Q: What surface of the target does the binder cover?

A: A patch of helices, loops and a short stretch of strand on a bacterial branched-chain amino acid aminotransferase. All structures and binding effects here are computed, not measured in a laboratory.

Q: The target is MPLAFATHARYYRNGAPVIVTATRRTPPESVSPRAKVSNKMNHFQAEFEAKAADPDAFALMLDTDGNIAESSGSDFLFISNGVLRIPQRRTHLTGVSLLTAVELAEKLGLETDEGAFTQFDLYQAEEAMLTASTYCLLPVVKVNGLAVGDGTPGPIVGRLLQAWSELVGVDIVDQAFKRA

The starting minibinder is NELAEEFLETLDDFEEYGFFSYEGMINWLKTQFKILIKYYGDDLDDDEYKYVKKNVDERLKKNRKLKKLEELKNN

Backbone model:
Amino acid sequence: MPLAFATHARYYRNGAPVIVTATRRTPPESVSPRAKVSNKMNHFQAEFEAKAADPDAFALMLDTDGNIAESSGSDFLFISNGVLRIPQRRTHLTGVSLLTAVELAEKLGLETDEGAFTQFDLYQAEEAMLTASTYCLLPVVKVNGLAVGDGTPGPIVGRLLQAWSELVGVDIVDQAFKRA
Amino acid sequence: NELAEEFLETLDDFEEYGFFSYEGMINWLKTQFKILIKYYGDDLDDDEYKYVKKNVDERLKKNRKLKKLEELKNN
Repeated sequence: MPLAFATHARYYRNGAPVIVTATRRTPPESVSPRAKVSNKMNHFQAEFEAKAADPDAFALMLDTDGNIAESSGSDFLFISNGVLRIPQRRTHLTGVSLLTAVELAEKLGLETDEGAFTQFDLYQAEEAMLTASTYCLLPVVKVNGLAVGDGTPGPIVGRLLQAWSELVGVDIVDQAFKRA
Repeated sequence: NELAEEFLETLDDFEEYGFFSYEGMINWLKTQFKILIKYYGDDLDDDEYKYVKKNVDERLKKNRKLKKLEELKNN
């Protein structure tokens, strides 16, 4: 998808904004066909809400307890006090990209901490990032218009992208610029 | 089993959008299976394990064949 590479190149260079939505993640429960349809509508609603506030932004949903859950179609991670913070997942095997990022972080010697985190924890973050199959990792530089760190892509997300590029045999960032 | 199907769906997403090098896809598939077993192995029974492993092995075989064909074209 040529448009996707141009969009990804811009995000790799500048970072992505995130909007914490009023739309909450549907609580985990026994899965049914109607529950799966409701989860997709929930994600579409969050995405619509975020794009209405900022057309460049990804949605970040909280769970019903107010803890950071996930982005629409992706997972969210952040760095605080040099530690990779991993919001605890309550659903099935969504986030293989997240686990790949965690494995790469551990291989690089980065300390990790999986748990429940709030927006307050995020506003004190040094770096933040999204994970998904389509872009691997994208740096996040703003949350609700407020800068993360210095408001630019940080070195840890850069090292993770490099490690990921080595894993897959292609320079992920360079590929996006060349194919844009 | 929902776990097995969700895993395979994730692999389909990556094959469609994520990687372009056949060697990269081989490395990715091996890593994804290792991650599945490390974090979710206790949630798979023997039949589910075999089903997932068969599908991963088929994808590995496909990418190894495509890698070899690409090498022959370029050499």

The first trial makes F19I, S21N and Y51R in the binder. What happens?

A: Loop residue Phe19 rests on target Val168, Ser21 grazes target Gly169, and Tyr51 has no steady contact. Predicted binding is much stronger, making this the incumbent. Ile19 packs against target Phe5, Tyr135, Ile172 and Ala176 and forms a backbone hydrogen bond with Thr134. Asn21 hydrogen-bonds to target Gln175, while Arg51 stays uninvolved. A better-seated loop probably explains the gain.

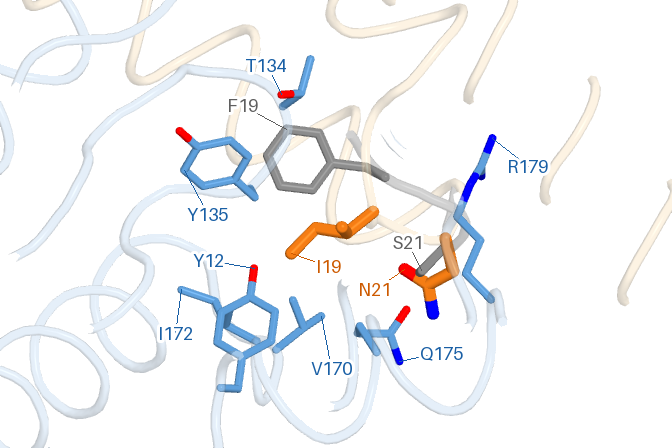
F19I and S21N near target Thr134, Tyr135 and Gln175, with old side chains gray, new ones orange and target residues blue. The close-ups each come from a single predicted structure, whose polar contacts are dashed; only those that persist from model to model count as bonds in the text.

Q: What about F14A with I19F?

A: Phe14, in the first helix, brushes target Ser133 and Thr134, and Ile19 sits as described. The variant comes out behind in the prediction. Phe19 reaches target Phe5 and Tyr12 but lacks the backbone bond to Thr134, suggesting a poorer fit. Ala14, barely reaching Ser133, may contribute.

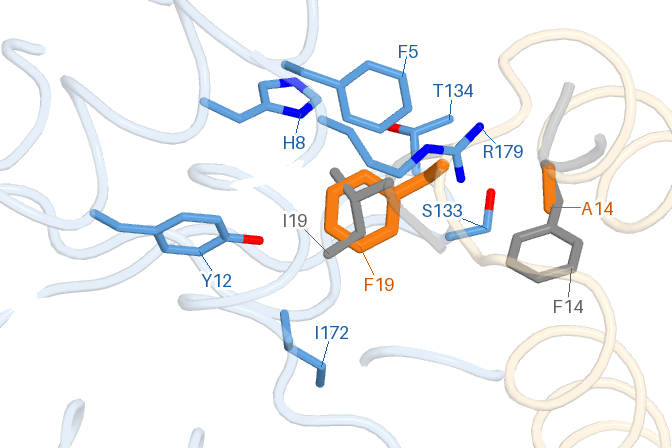
I19F and F14A near target Phe5, Tyr12 and Thr134.

Q: And E2W, E6Y and G18Y?

A: Glu2 skims target Pro33 and Lys36, Glu6 lies on Leu93, and Gly18's backbone bonds to Arg179. Predicted binding is far weaker. Trp2 gains target Ser30 and Val31, and Tyr6 keeps Leu93, but the bonds to Arg179 and Thr134 from binder positions 18 and 19 disappear. Tyrosine may distort a loop that glycine accommodates.

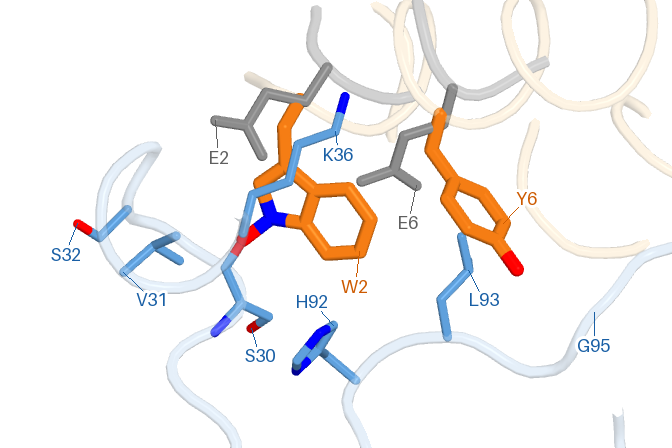
E2W and E6Y near target Ser30, Val31 and Leu93.

Q: How do E6L, F7V and N21L fare?

A: Glu6 touches target Leu93, Phe7 touches Val96, and Asn21 bonds to Gln175. This design is predicted to bind much more weakly. Leu6 adds target Val31, but Val7 loses contact, and Leu21's side chain cannot hydrogen-bond. Either loss could be responsible.

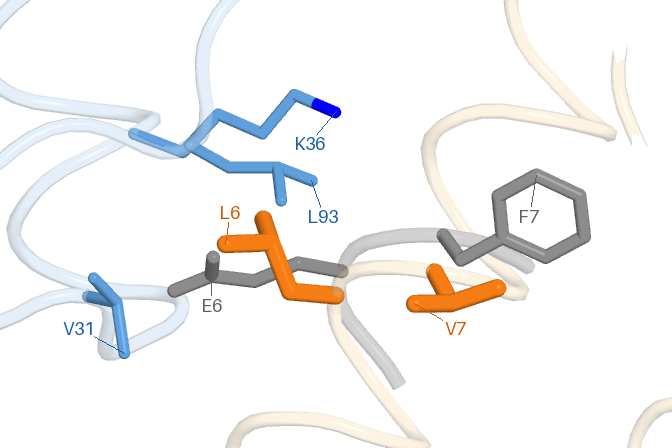
E6L and F7V near target Val31 and Leu93.

Q: Next, E6Q and F14R?

A: Glu6 leans on target Leu93, while Phe14 hardly meets Ser133 and Thr134. The pair falls far behind in the prediction. Gln6 keeps Leu93, and Arg14 bonds to the backbone of Ser133 and Thr134. Binder Ile19 loses its own Thr134 bond, so arginine may be crowding the loop.

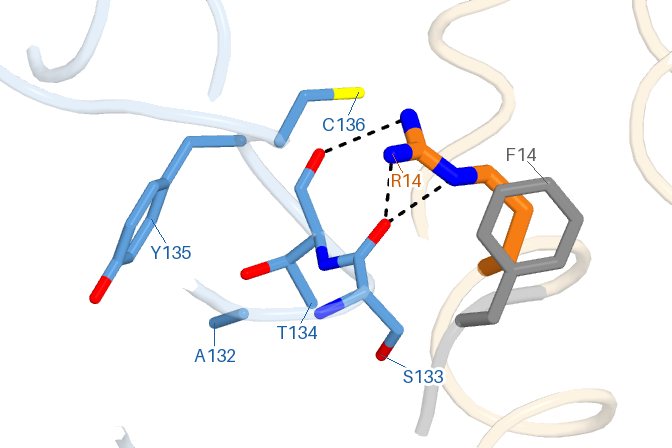
F14R beside target Ser133 and Thr134.

Q: What do L3E and F7V do?

A: Leu3 and Phe7 cover target Leu93 and Val96, respectively. Predicted binding is much weaker. Neither replacement holds a contact, probably because charged glutamate and short valine cover this greasy patch poorly.

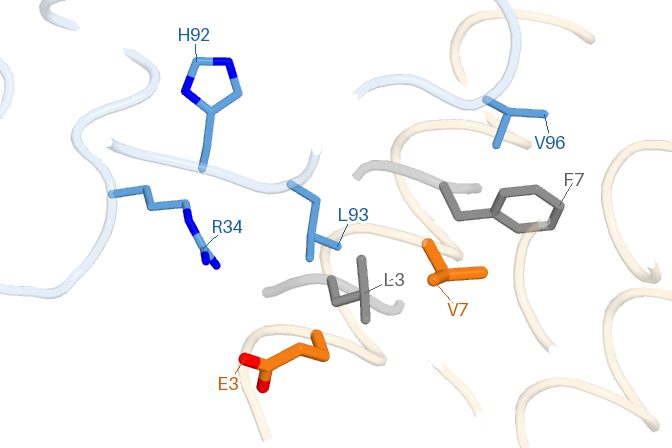
L3E and F7V near target Leu93 and Val96.

Q: In the second helix, what about W28N, T31L and Q32L?

A: Trp28 packs against target Thr100, Trp164 and Val168, Thr31 against Leu167, and Gln32 against Val96. Trp28 and Gln32 also bond to Ser133. Predicted binding is essentially unchanged, so the incumbent stays. Asn28 bonds to Trp164, Leu32 keeps Val96, and Leu31 spreads over Trp164, Leu167 and Val168, perhaps compensating for the missing ring.

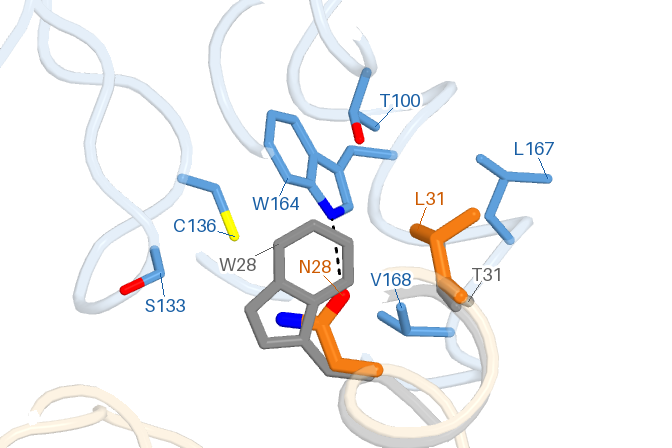
W28N and T31L near target Trp164, Leu167 and Val168.

Q: And W28L with K38R?

A: Trp28 spans that same hydrophobic site, and Lys38 forms a salt bridge with target Glu103. The variant is predicted to bind far more weakly. Arg38 preserves the bridge, but Leu28 retains only target Val168 and the binder shifts. Uncompensated loss of the ring seems the likelier cause.

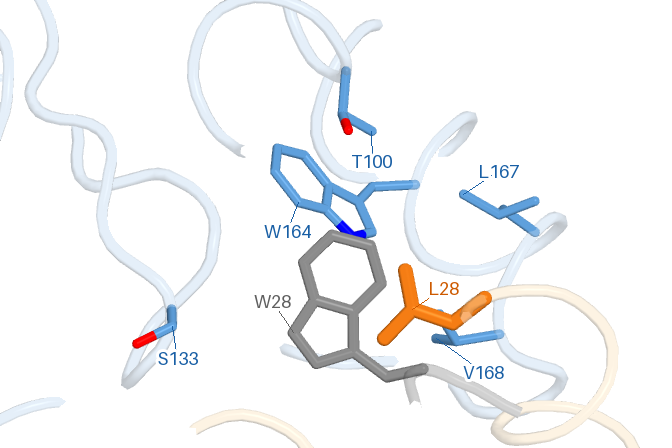
W28L near target Trp164 and Val168.

Q: What comes of F14I and T31A?

A: Phe14 only skirts target Ser133 and Thr134, and Thr31 touches Leu167. This pair comes out ahead in the prediction and becomes the incumbent. Ile14 and binder Trp28 now pack on Ser133, while Ala31 keeps Leu167. The fit around Ser133 may be snugger, though neither edit is tested alone.

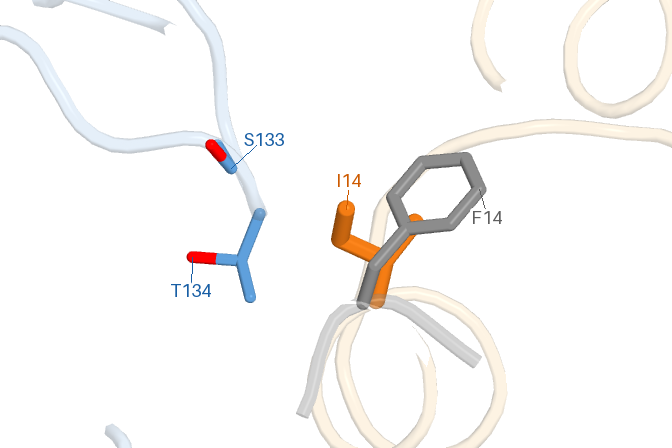
F14I beside target Ser133 and Thr134.

Q: From there, E6I, F7R and I14V?

A: Glu6 grazes target Lys36 and Leu93, Phe7 meets Val96, and Ile14 meets Ser133. Predicted binding is far weaker. Ile6 packs on Leu93, Val14 keeps Ser133, and Arg7 keeps Val96 while bonding to target Thr94's backbone. Those contacts don't explain the drop, but the binder loop's lost bonds to Thr134 and, through Asn21, to Gln175 might.

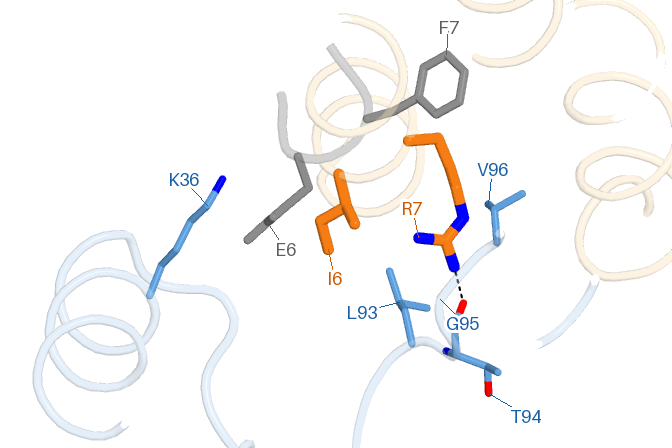
F7R and E6I near target Leu93, Thr94 and Val96.

Q: How about E2K, W28V and Y39L?

A: Glu2 brushes target Pro33, Trp28 fills its site by Trp164, and Tyr39 packs on Leu99 and bonds to Glu103. The design lands far behind in the prediction. No reliable binding position emerges, so new contacts are unknown. Removing both aromatic rings plausibly costs too much packing.

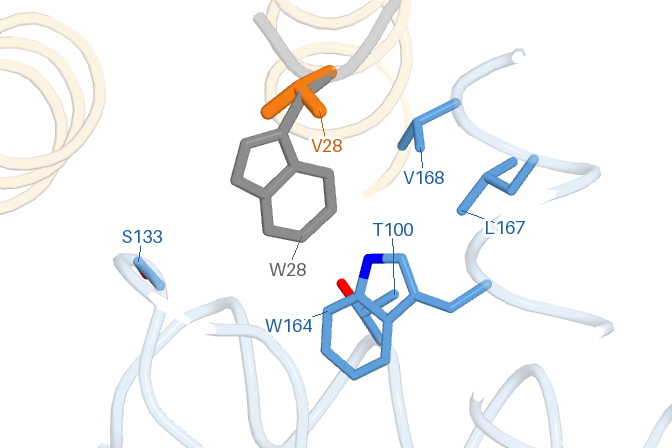
W28V with target Thr100, Trp164 and Val168.

Q: And Y17R with Y39A?

A: Tyr17 rests on target Pro2, and Tyr39 on Leu99 and Glu103. Predicted binding is much weaker, again without a trustworthy arrangement. Both unplaced variants lack Tyr39, hinting that it matters, although other edits accompany its removal.

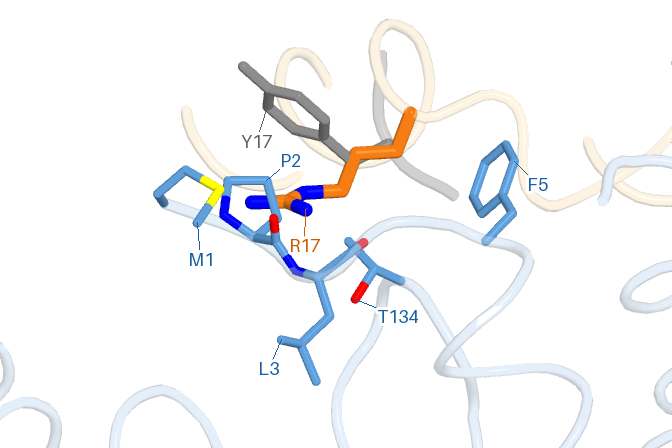
Y17R, laid onto the earlier pose, near target Met1 and Pro2.

Q: What follows from G18Q and W28K?

A: Gly18 bonds to target Arg179, and Trp28 touches Thr100, Ser133, Trp164 and Val168. The variant is predicted to bind more weakly. Gln18 keeps the bond, and Lys28 keeps Ser133 and Val168 but misses Thr100 and Trp164. A slender, charged chain probably fills this site less well.

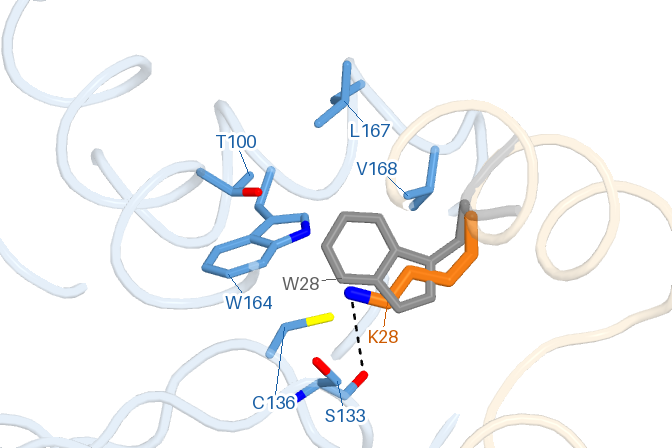
W28K near target Ser133, Trp164 and Val168.

Q: What about E6Y and F20L?

A: Glu6 barely reaches target Lys36 and Leu93, while Phe20 lies on Cys136, Val168 and Val170. The pair comes out far ahead in the prediction and is the new incumbent. Tyr6 packs on Leu93. Leu20 trades Val170 for Ile172, and the backbones of binder residues 19 and 20 gain bonds to target Arg179. Leucine may let the loop settle closer, though E6Y, seen earlier in a losing combination, could also help.

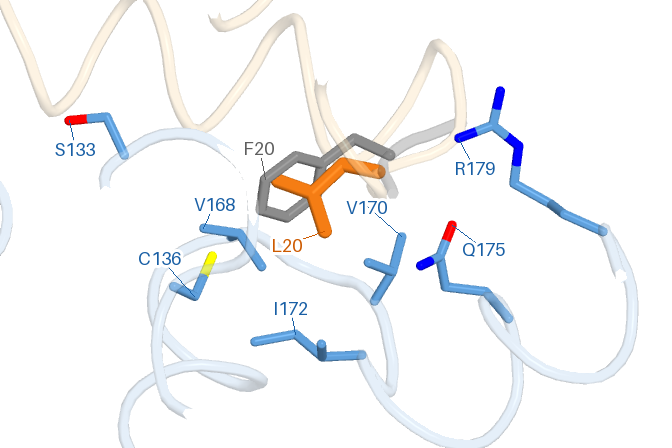
F20L among target Cys136, Val168, Ile172 and Arg179.

Q: And N1S with I35V?

A: Asn1 has no lasting contact, and Ile35 covers target Val96, Leu99 and Thr100. The prediction comes out about level, leaving the incumbent in place. Ser1 stays free and Val35 gives up only Thr100, apparently a dispensable contact.

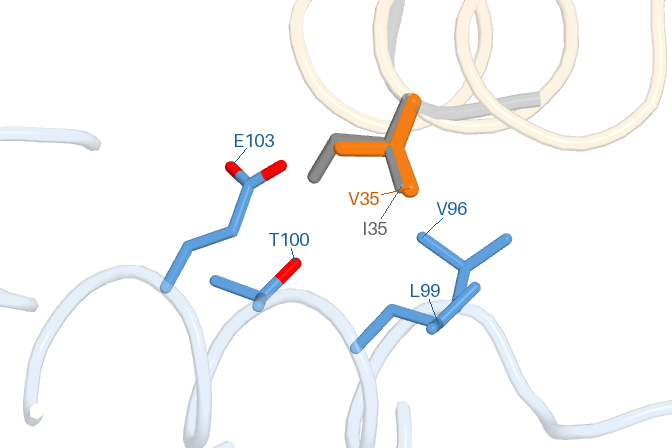
I35V near target Val96, Leu99 and Thr100.

Q: What do E23K and Y40R bring?

A: Glu23 touches target Val170, while Tyr40 packs on Leu93 and bonds to Thr94's backbone. Predicted binding is much weaker. Lys23 keeps Val170 and bonds to target Gly169's backbone. Arg40 bonds to target His92's backbone but abandons Leu93, and binder Leu20 loses Cys136 and Ile172. The added hydrogen bonds apparently cannot repay the lost packing.

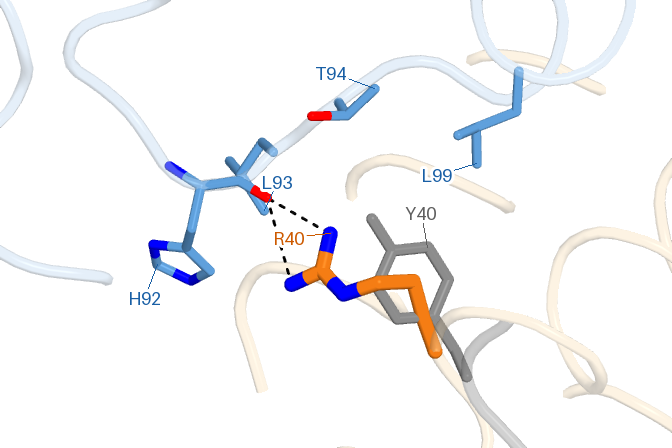
Y40R near target His92, Leu93 and Thr94.

Q: Which design is best overall?

A: The one carrying E6Y, F14I, F19I, F20L, S21N, T31A and Y51R, predicted to bind far more tightly than the start: NELAEYFLETLDDIEEYGILNYEGMINWLKAQFKILIKYYGDDLDDDEYKRVKKNVDERLKKNRKLKKLEELKNN

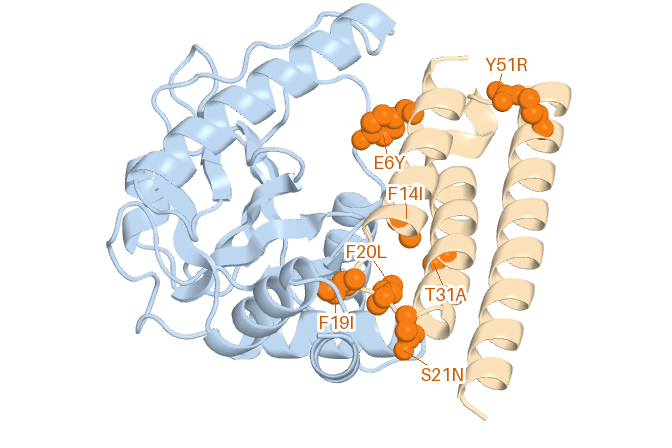
The final complex, with the target pale blue, the binder pale orange and changed side chains as orange spheres.

Q: What does this target want from a binder?

A: The predictions favor branched hydrophobic side chains at binder positions 19 and 20, facing target Tyr135, Cys136 and Ile172, flanked by Gly18 and Asn21. The loop's backbone should bond to target Thr134, Gln175 and Arg179, and the Thr134 bond vanishes in many weaker predictions.

They also favor binder Leu3, Tyr6 and Tyr40 around target Leu93, Ile14 against Ser133, and Ile35 or Val35 with Tyr39 over Leu99. Binder Phe7 seems worth keeping, despite lacking a steady final contact. The site by target Trp164 and Val168 suits Trp28, although Asn28 with Leu31 and Leu32 does about as well.

What they disfavor is shrinking those aromatic residues without compensation, disturbing the loop, or trading hydrophobic packing for charged side chains, even ones that add hydrogen bonds. Because edits come in groups, each single-position preference remains an inference.